Antibody Fv variants against a FeoA-like protein

Target, a ferrous iron transporter FeoA-like domain-containing protein, or one domain of it: MTLLNELPIGATARVTGYSDRNDPSRRRLLSMGLTPGAVVTVTRRAPLGDPVELTLRGTALCLRREEARIVTVEPLTETLPA

Starting Fv: VH: QVQLQESGPGLVKPSETLSLTCTVSGFSVSKYNLHWVRQAPGKGLEWLGVILLAEYTEYNTPFTSRLTISVDTSKNQFSLKLSSVTAADTAVYYCARASIKAFDHWGQGTLVTVSS VL: EIVLTQSPDFQSVTPKEKVTITCRASQSVHNFLHWYQQKPDQSPKLLIKHISTSASGIPSRFSGSGSGTDFTLTINSLEAEDAATYYCQQNLPLKGTFGQGTKLEIK

Here is the predicted structure of the unmutated complex.
Amino acid sequence: MTLLNELPIGATARVTGYSDRNDPSRRRLLSMGLTPGAVVTVTRRAPLGDPVELTLRGTALCLRREEARIVTVEPLTETLPA
Amino acid sequence: QVQLQESGPGLVKPSETLSLTCTVSGFSVSKYNLHWVRQAPGKGLEWLGVILLAEYTEYNTPFTSRLTISVDTSKNQFSLKLSSVTAADTAVYYCARASIKAFDHWGQGTLVTVSS
Amino acid sequence: EIVLTQSPDFQSVTPKEKVTITCRASQSVHNFLHWYQQKPDQSPKLLIKHISTSASGIPSRFSGSGSGTDFTLTINSLEAEDAATYYCQQNLPLKGTFGQGTKLEIK
């Protein structure tokens, strides 16, 4: 099980779901398009890991680390070096 | 030895579909990100699209309605179809393999001319 | 879309001299900036990956540097065989882009 916050910059992955379906952020993230099957690419990470910037369907999204860590993903690219 | 080779018709009529195949050896099409790139005569390189690990496709924005990239894992090939072509689609077409995002191996390229 | 702008578009160069080619990105591409060499009637060849790492078999006279949005390809002692067009490329997002190219010719 890979979490969105674990992906390095440049990684592309498909959203598979949510690790905590009761987290209060889940509904908002789903409404932003972070739904099972969505494909995202990590484009920026602050040095402390917060926030995480993604592209989704050509649109930039910024997530808090605590939001990114509830999103489960399947990597679609080879493992990138850290 | 890693190799990629483009094949397909060199002449396509306007409004028809351009169809090319890239045959690869030395690696599996399902294990790498595979790209199509083209170059109009006398012009620069233009990225067309990618298929990730034989599964997910992404296309350059101007081509989203006309371009399809697909894979045939049993033949170790991936293909490009570009519909509704015009003279502006005349170019040398390259297939390429990415490793950690860098295009480390390229086919030799094939010229496709769109002409009546 | 991330635009890459190379400079110069064209340069006529004397052998054994140092050549620099620049690539400027419209926004940060992290370290996903690569350089390709294309000789006439040939496919592009990977020269430098991830800003500064030489691809296999590339002569040591080629080097890359830069960060974020400003990148440079350097040829430290130009040889006649280096006459080619050079492209930078970024692919931080899946929709990668190429610079417009820099053509080097030998005087």

The site spans strand residues of the target, including Gly10, Thr12, Arg14, Val39, Thr41 and Thr43, and loop residues such as Ile9, Gly58 and the stretch from Leu76 to Pro81. Binder residues carry H: for the heavy chain or L: for the light chain, and unprefixed residues belong to the target. Numbering is sequential along each chain. All structures and binding outcomes here are computed predictions, not experimental measurements.

1. What does L:L92P/L:P93V do in CDR-L3? In the starting design, which is the current lead, L:Leu92 rests against Thr43 and L:Pro93 grazes Thr41. Predicted binding is much weaker. The variant cannot be placed reliably on the target, so its contacts are unknown. Shifting the proline may reshape the loop while removing the leucine's packing, but the two effects cannot be separated.

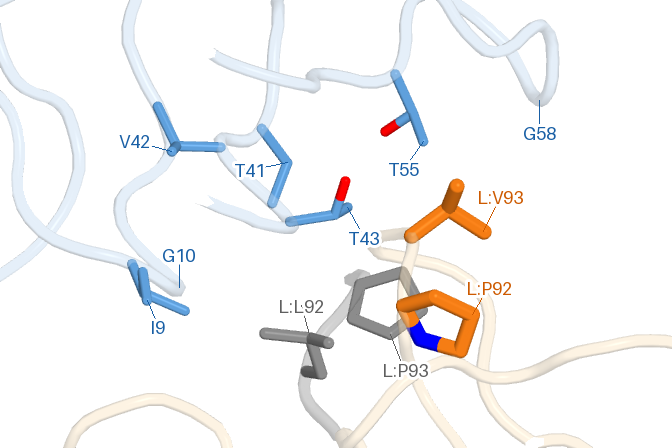
L:L92P/L:P93V near Thr41, Val42 and Thr43, with old side chains in gray, new ones in orange and target residues in blue. Here and below, any dashes link polar atoms that lie close in one sampled model; a bond that most other predictions lack is treated as absent in the text.

2. How does L:F32R fare in CDR-L1? The ring of L:Phe32 lies against Ile9 and Gly10. The variant is a far poorer predicted binder and has no dependable pose. An isoleucine and a glycine offer a surface suited to a flat ring, and probably little to compensate for burying a charge.

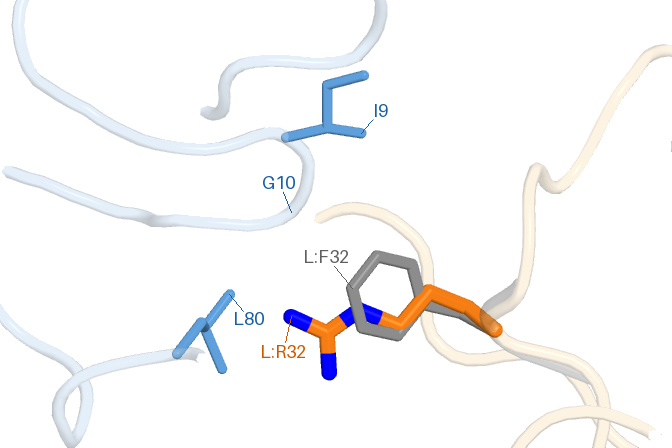
L:F32R overlaid on the earlier design's pose, beside Ile9, Gly10 and Leu80.

3. What comes of enlarging a nearby ring with L:H30W? L:His30 also leans on Ile9. Predicted binding is sharply reduced, and the binding geometry becomes uncertain. The indole may be too bulky for this spot, even though the neighbouring isoleucine is hydrophobic.

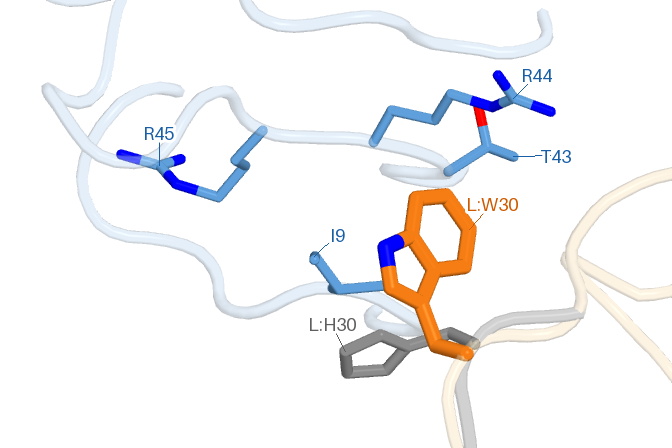
L:H30W overlaid on the earlier design's pose, with Ile9, Thr43, Arg44 and Arg45.

4. What happens with H:I100R in CDR-H3? H:Ile100 hydrogen-bonds to Glu78 through its backbone and touches Pro81. Predicted binding is essentially unchanged, and the mutation is set aside. Arginine keeps the hydrogen bond and packs against Leu80 instead, while H:Glu55 is no longer close to the like-charged Glu74. Trading one packing partner for another seems to be an even exchange.

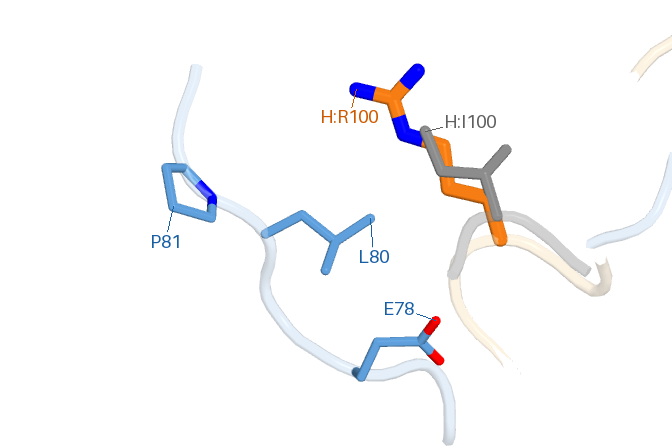
H:I100R with Glu78, Leu80 and Pro81.

5. Does the order of two CDR-H2 residues matter, as tested by H:E55Y/H:Y56E? H:Glu55 forms a salt bridge with Arg14, though it sits near Glu74, and H:Tyr56 covers Val39 and Leu76. The swap underperforms badly in silico and yields no trustworthy complex. It probably pulls the acid away from its partner and puts it against a nonpolar patch, although neither mutation is tested alone.

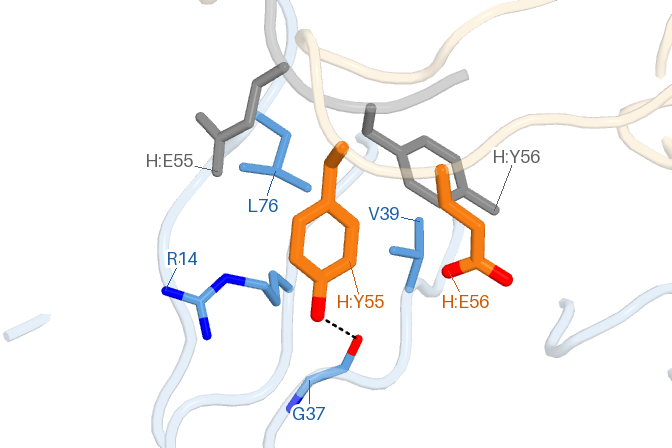
H:E55Y/H:Y56E with Arg14, Val39 and Leu76.

6. What is the effect of H:N33F/H:K101R? H:Asn33 in CDR-H1 only brushes Leu76 and Thr77, while H:Lys101 in CDR-H3 lies against Gly10 and hydrogen-bonds to its backbone. Predicted binding is about the same, so the current lead stays. H:Phe33 meets Glu78, and H:Arg101 keeps the Gly10 bond while adding one to Thr12 and, through its backbone, one to Glu78. These gains may be offset in CDR-H2, where H:Leu52 loses Thr12 and Leu76, and H:Leu53 loses Thr77.

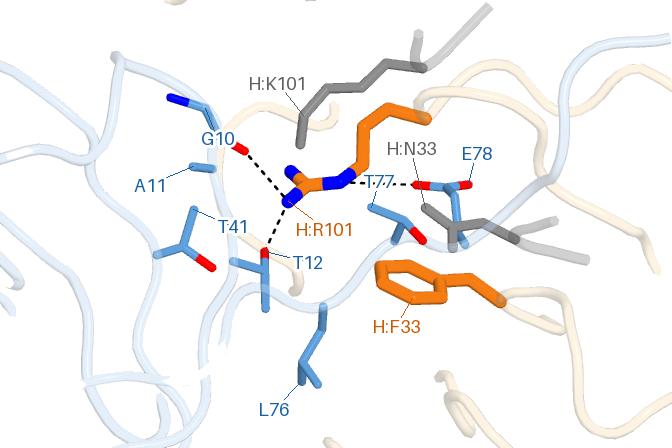
H:N33F/H:K101R with Gly10, Thr12, Leu76, Thr77 and Glu78.

7. How does a longer amide, H:N33Q, compare? The original asparagine makes only glancing contact with Leu76 and Thr77. Predicted binding is weaker. No reliable pose is available to explain why, but a longer, more flexible polar side chain might enter the interface without finding a hydrogen-bond partner.

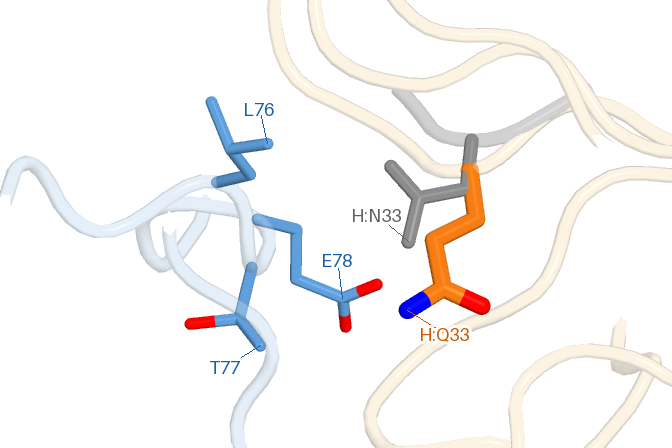
H:N33Q beside Leu76, Thr77 and Glu78.

8. What does L:P93N change? L:Pro93 only just reaches Thr41. The variant is a poorer predicted binder. The asparagine skims Thr41 and Thr43, and elsewhere H:Ile100 gains Leu80 as H:Leu53 loses Thr77. These small shifts do not explain the result, and the proline may matter chiefly by holding CDR-L3 in shape.

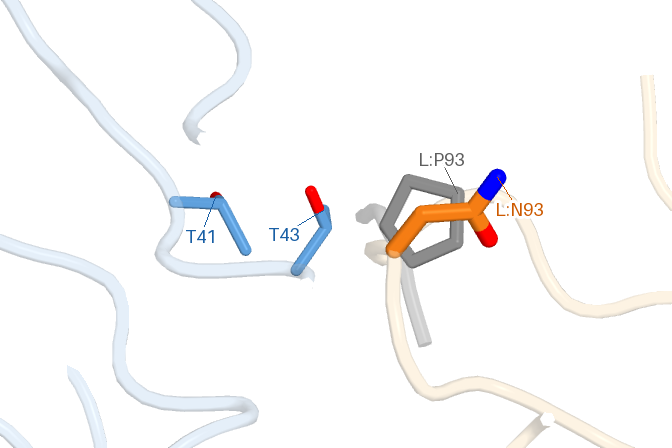
L:P93N with Thr41 and Thr43.

9. How does the next position respond to L:L94R? L:Leu94 sits against Thr12. Predicted binding is greatly reduced, with no well-defined complex. Arginine replaces a compact nonpolar contact with a long, charged side chain, which may be costly to bury and could be repelled by nearby Arg57.

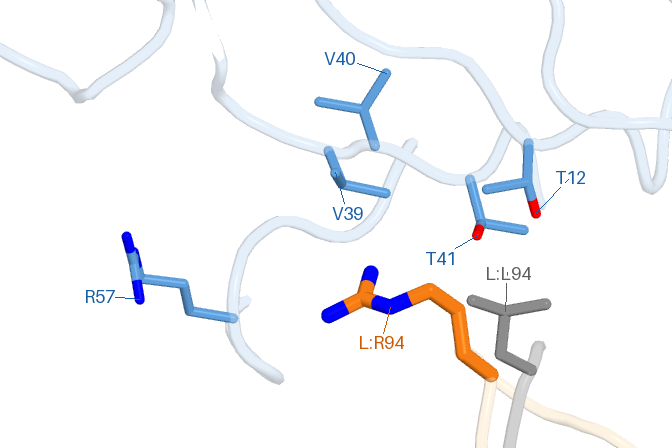
L:L94R with Thr12, Val39, Thr41 and Arg57.

10. What follows when H:K101Q/L:F32Y alters both chains around Gly10? H:Lys101 hydrogen-bonds to that residue's backbone, and L:Phe32 covers it along with Ile9. The pair heavily underperforms the current lead in silico, and its placement is uncertain. The shorter, neutral glutamine might fail to reproduce the lysine's bond, but this trial cannot assign the loss to either mutation.

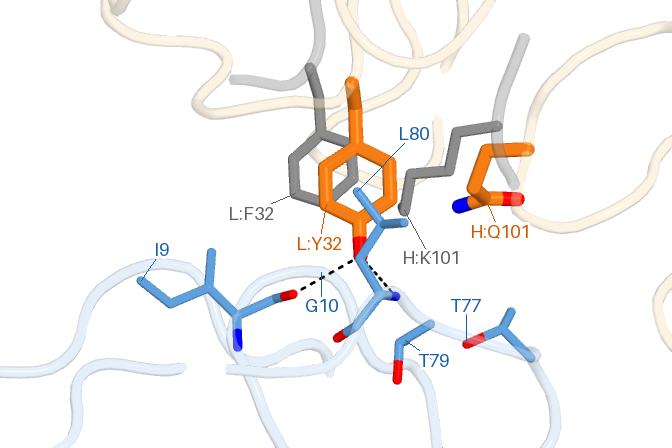
H:K101Q/L:F32Y with Ile9, Gly10, Thr77, Thr79 and Leu80.

11. What do the aromatic substitutions H:N33W/L:F32Y bring? H:Asn33 has little contact with Leu76 and Thr77, and L:Phe32 rests on Ile9 and Gly10. Predicted binding is improved, and this variant becomes the current lead. H:Trp33 packs against Thr12 and Glu78, while L:Tyr32 stays on Gly10 and hydrogen-bonds to the backbone of Ile9. H:Lys31 gains a backbone-to-backbone bond with Thr79, although H:Leu52 loses Thr12 and Leu76, and H:Leu53 loses Thr77. The indole plausibly fills spare room and the hydroxyl satisfies a backbone group, but the credit belongs to the pair.

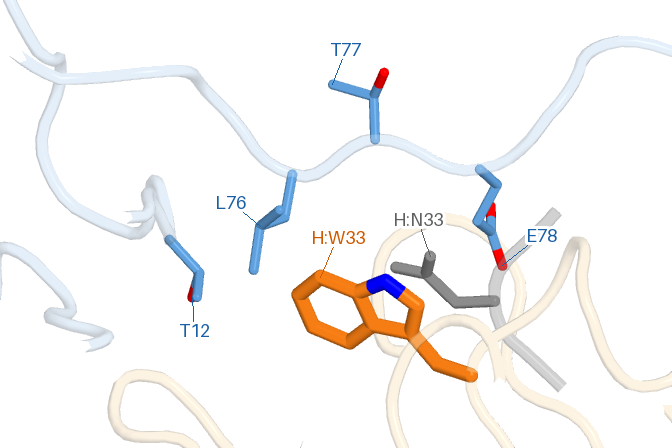
H:N33W with Thr12, Leu76, Thr77 and Glu78.

12. What difference does H:L53F make in CDR-H2? In the current lead, H:Leu53 contacts Leu76. The variant is a comparable predicted binder and is not carried forward. Phenylalanine spreads across Leu76, Thr77 and Glu78, but the bond between H:Lys31 and Thr79 disappears, perhaps cancelling the wider packing.

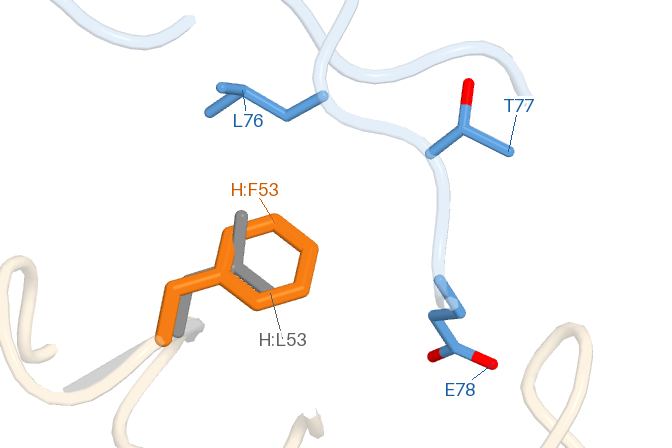
H:L53F beside Leu76, Thr77 and Glu78.

13. How does H:E58Q/L:L94Y turn out? H:Glu58 in CDR-H2 hydrogen-bonds to the backbone of the target's Gly58, and L:Leu94 touches Thr12. Predicted binding is far weaker, and no convincing pose emerges. Together with trial 9, this suggests that L:Leu94 is hard to replace with a larger side chain, though the heavy-chain mutation could also be responsible.

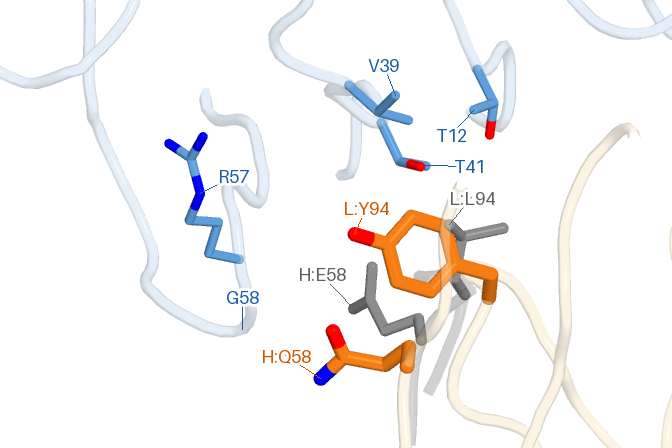
H:E58Q/L:L94Y with Thr12, Val39, Thr41, Arg57 and Gly58.

14. What does a smaller ring do in H:W33F? H:Trp33 lies against Thr12 and Glu78. Predicted binding is about level, and the current lead keeps its tryptophan. Phenylalanine retains Thr12 and touches Thr77 in place of Glu78, while H:Lys31 loses its bond to Thr79. Either aromatic ring appears adequate in this setting.

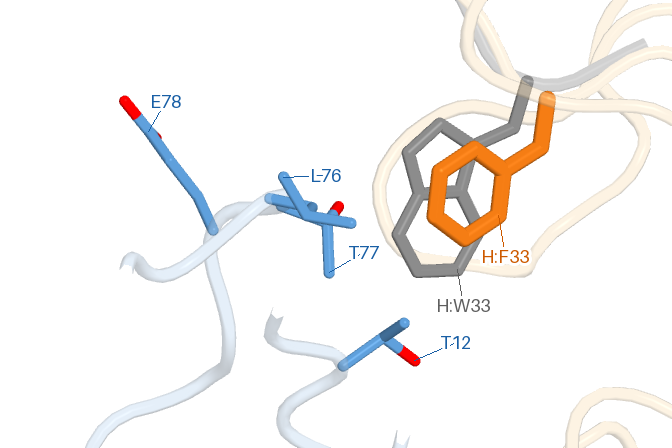
H:W33F with Thr12, Leu76, Thr77 and Glu78.

15. What is the result of H:K31T in CDR-H1? H:Lys31 is hydrogen-bonded to Thr79, backbone to backbone. The variant is a much poorer predicted binder and cannot be positioned with confidence. Losing that bond is an unlikely explanation by itself, since trials 12 and 14 lose it with little net effect. The β-branched threonine may instead alter the loop's conformation, or the lysine's charge may matter.

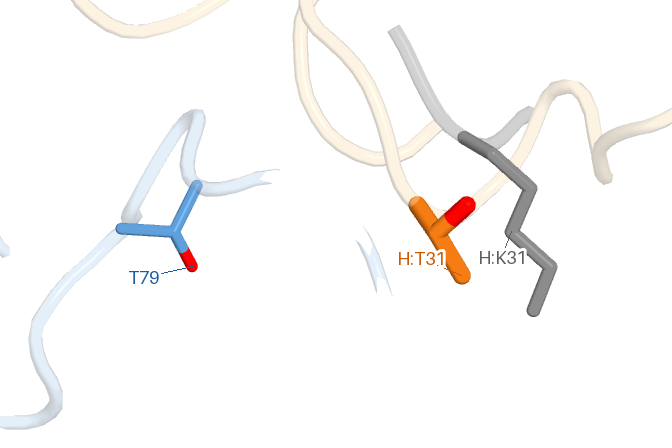
H:K31T beside Thr79.

16. How does H:I100R behave in the current lead? Here H:Ile100 contributes a backbone hydrogen bond to Glu78. Predicted binding is stronger, and the mutation is carried forward. Arginine keeps the same bond, and L:Tyr32 gains packing against Ile9. The contacts do not clearly explain the contrast with trial 4. A positive charge near Glu78 may help, but the benefit seems to depend on the background set by H:N33W/L:F32Y.

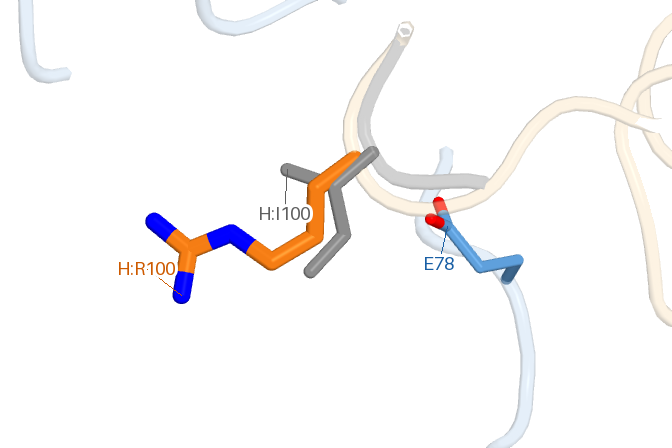
H:I100R beside Glu78.

17. What does adding a hydroxyl with H:A54S do? H:Ala54 in CDR-H2 has no consistent contact with the target. Predicted binding is effectively unchanged, and alanine stays. Serine finds no lasting partner either, which probably explains why this small change matters so little.

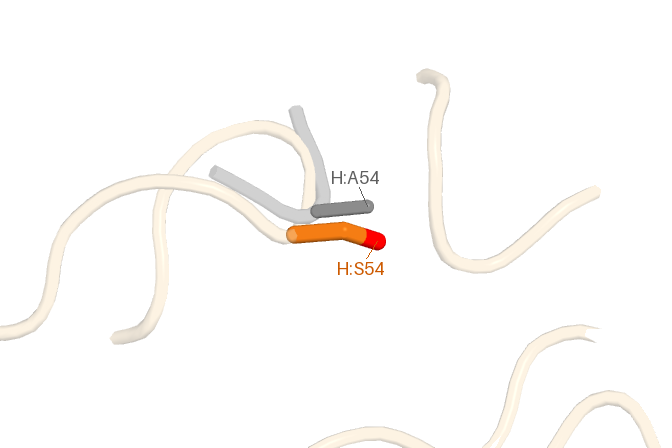
H:A54S, with no target residue near enough to be drawn.

18. What happens when H:Y32R replaces a ring in CDR-H1? H:Tyr32 packs against Glu78 and Thr79 and hydrogen-bonds to the backbone of Thr79. The variant outperforms the current lead in silico and takes its place. Arginine makes only light contact with Glu78, Thr79, Leu80 and Pro81, so direct contacts do not account for the gain. Longer-range attraction to Glu78 is one possibility, though no salt bridge is seen.

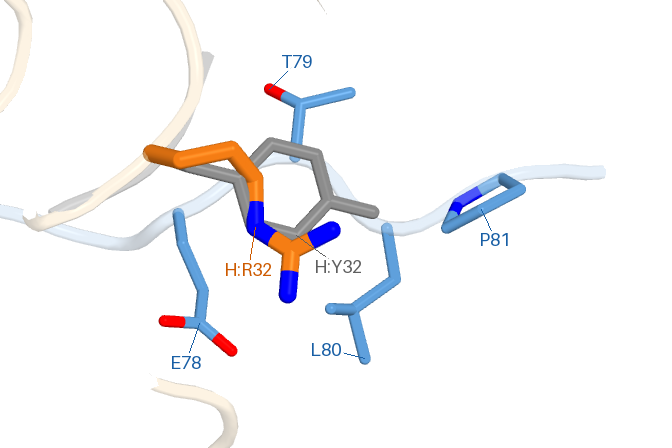
H:Y32R with Glu78, Thr79, Leu80 and Pro81.

The best design overall carries H:Y32R/H:N33W/H:I100R/L:F32Y. It is a far better predicted binder than the start, and its interface is modelled with confidence.

Final Fv: VH: QVQLQESGPGLVKPSETLSLTCTVSGFSVSKRWLHWVRQAPGKGLEWLGVILLAEYTEYNTPFTSRLTISVDTSKNQFSLKLSSVTAADTAVYYCARASRKAFDHWGQGTLVTVSS VL: EIVLTQSPDFQSVTPKEKVTITCRASQSVHNYLHWYQQKPDQSPKLLIKHISTSASGIPSRFSGSGSGTDFTLTINSLEAEDAATYYCQQNLPLKGTFGQGTKLEIK

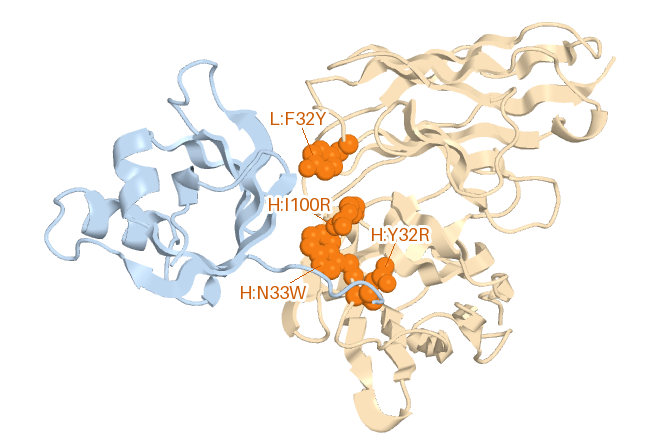
The whole final complex, with the target in pale blue, the binder in pale orange and side chains that differ from the start as orange spheres.

What does this target want from a binder? Around Ile9 and Gly10, the predictions favor rings and hydrogen bonds to the target's backbone: a modest ring at L:His30, an aromatic at L:Tyr32, and a long, basic donor at H:Lys101. Across the strands they favor nonpolar packing, with H:Trp33 (or phenylalanine) and L:Leu94 on Thr12, H:Tyr56 on Val39, and L:Leu92 on Thr43, alongside an acid at H:Glu55 to pair with Arg14.

Along the loop from Leu76 to Pro81, the predictions favor a hydrophobic side chain at H:Leu53 and basic ones at H:Lys31, H:Arg32 and H:Arg100, with backbone hydrogen bonds securing Glu78 and Thr79. They disfavor arginine in place of the packing residues at light-chain positions 32 and 94, tryptophan for L:His30, glutamine at heavy-chain position 33, threonine for H:Lys31, swapping H:Glu55 with H:Tyr56, and replacing L:Pro93. Extra contacts alone are a poor guide, because a predicted gain at one position often comes with a loss nearby.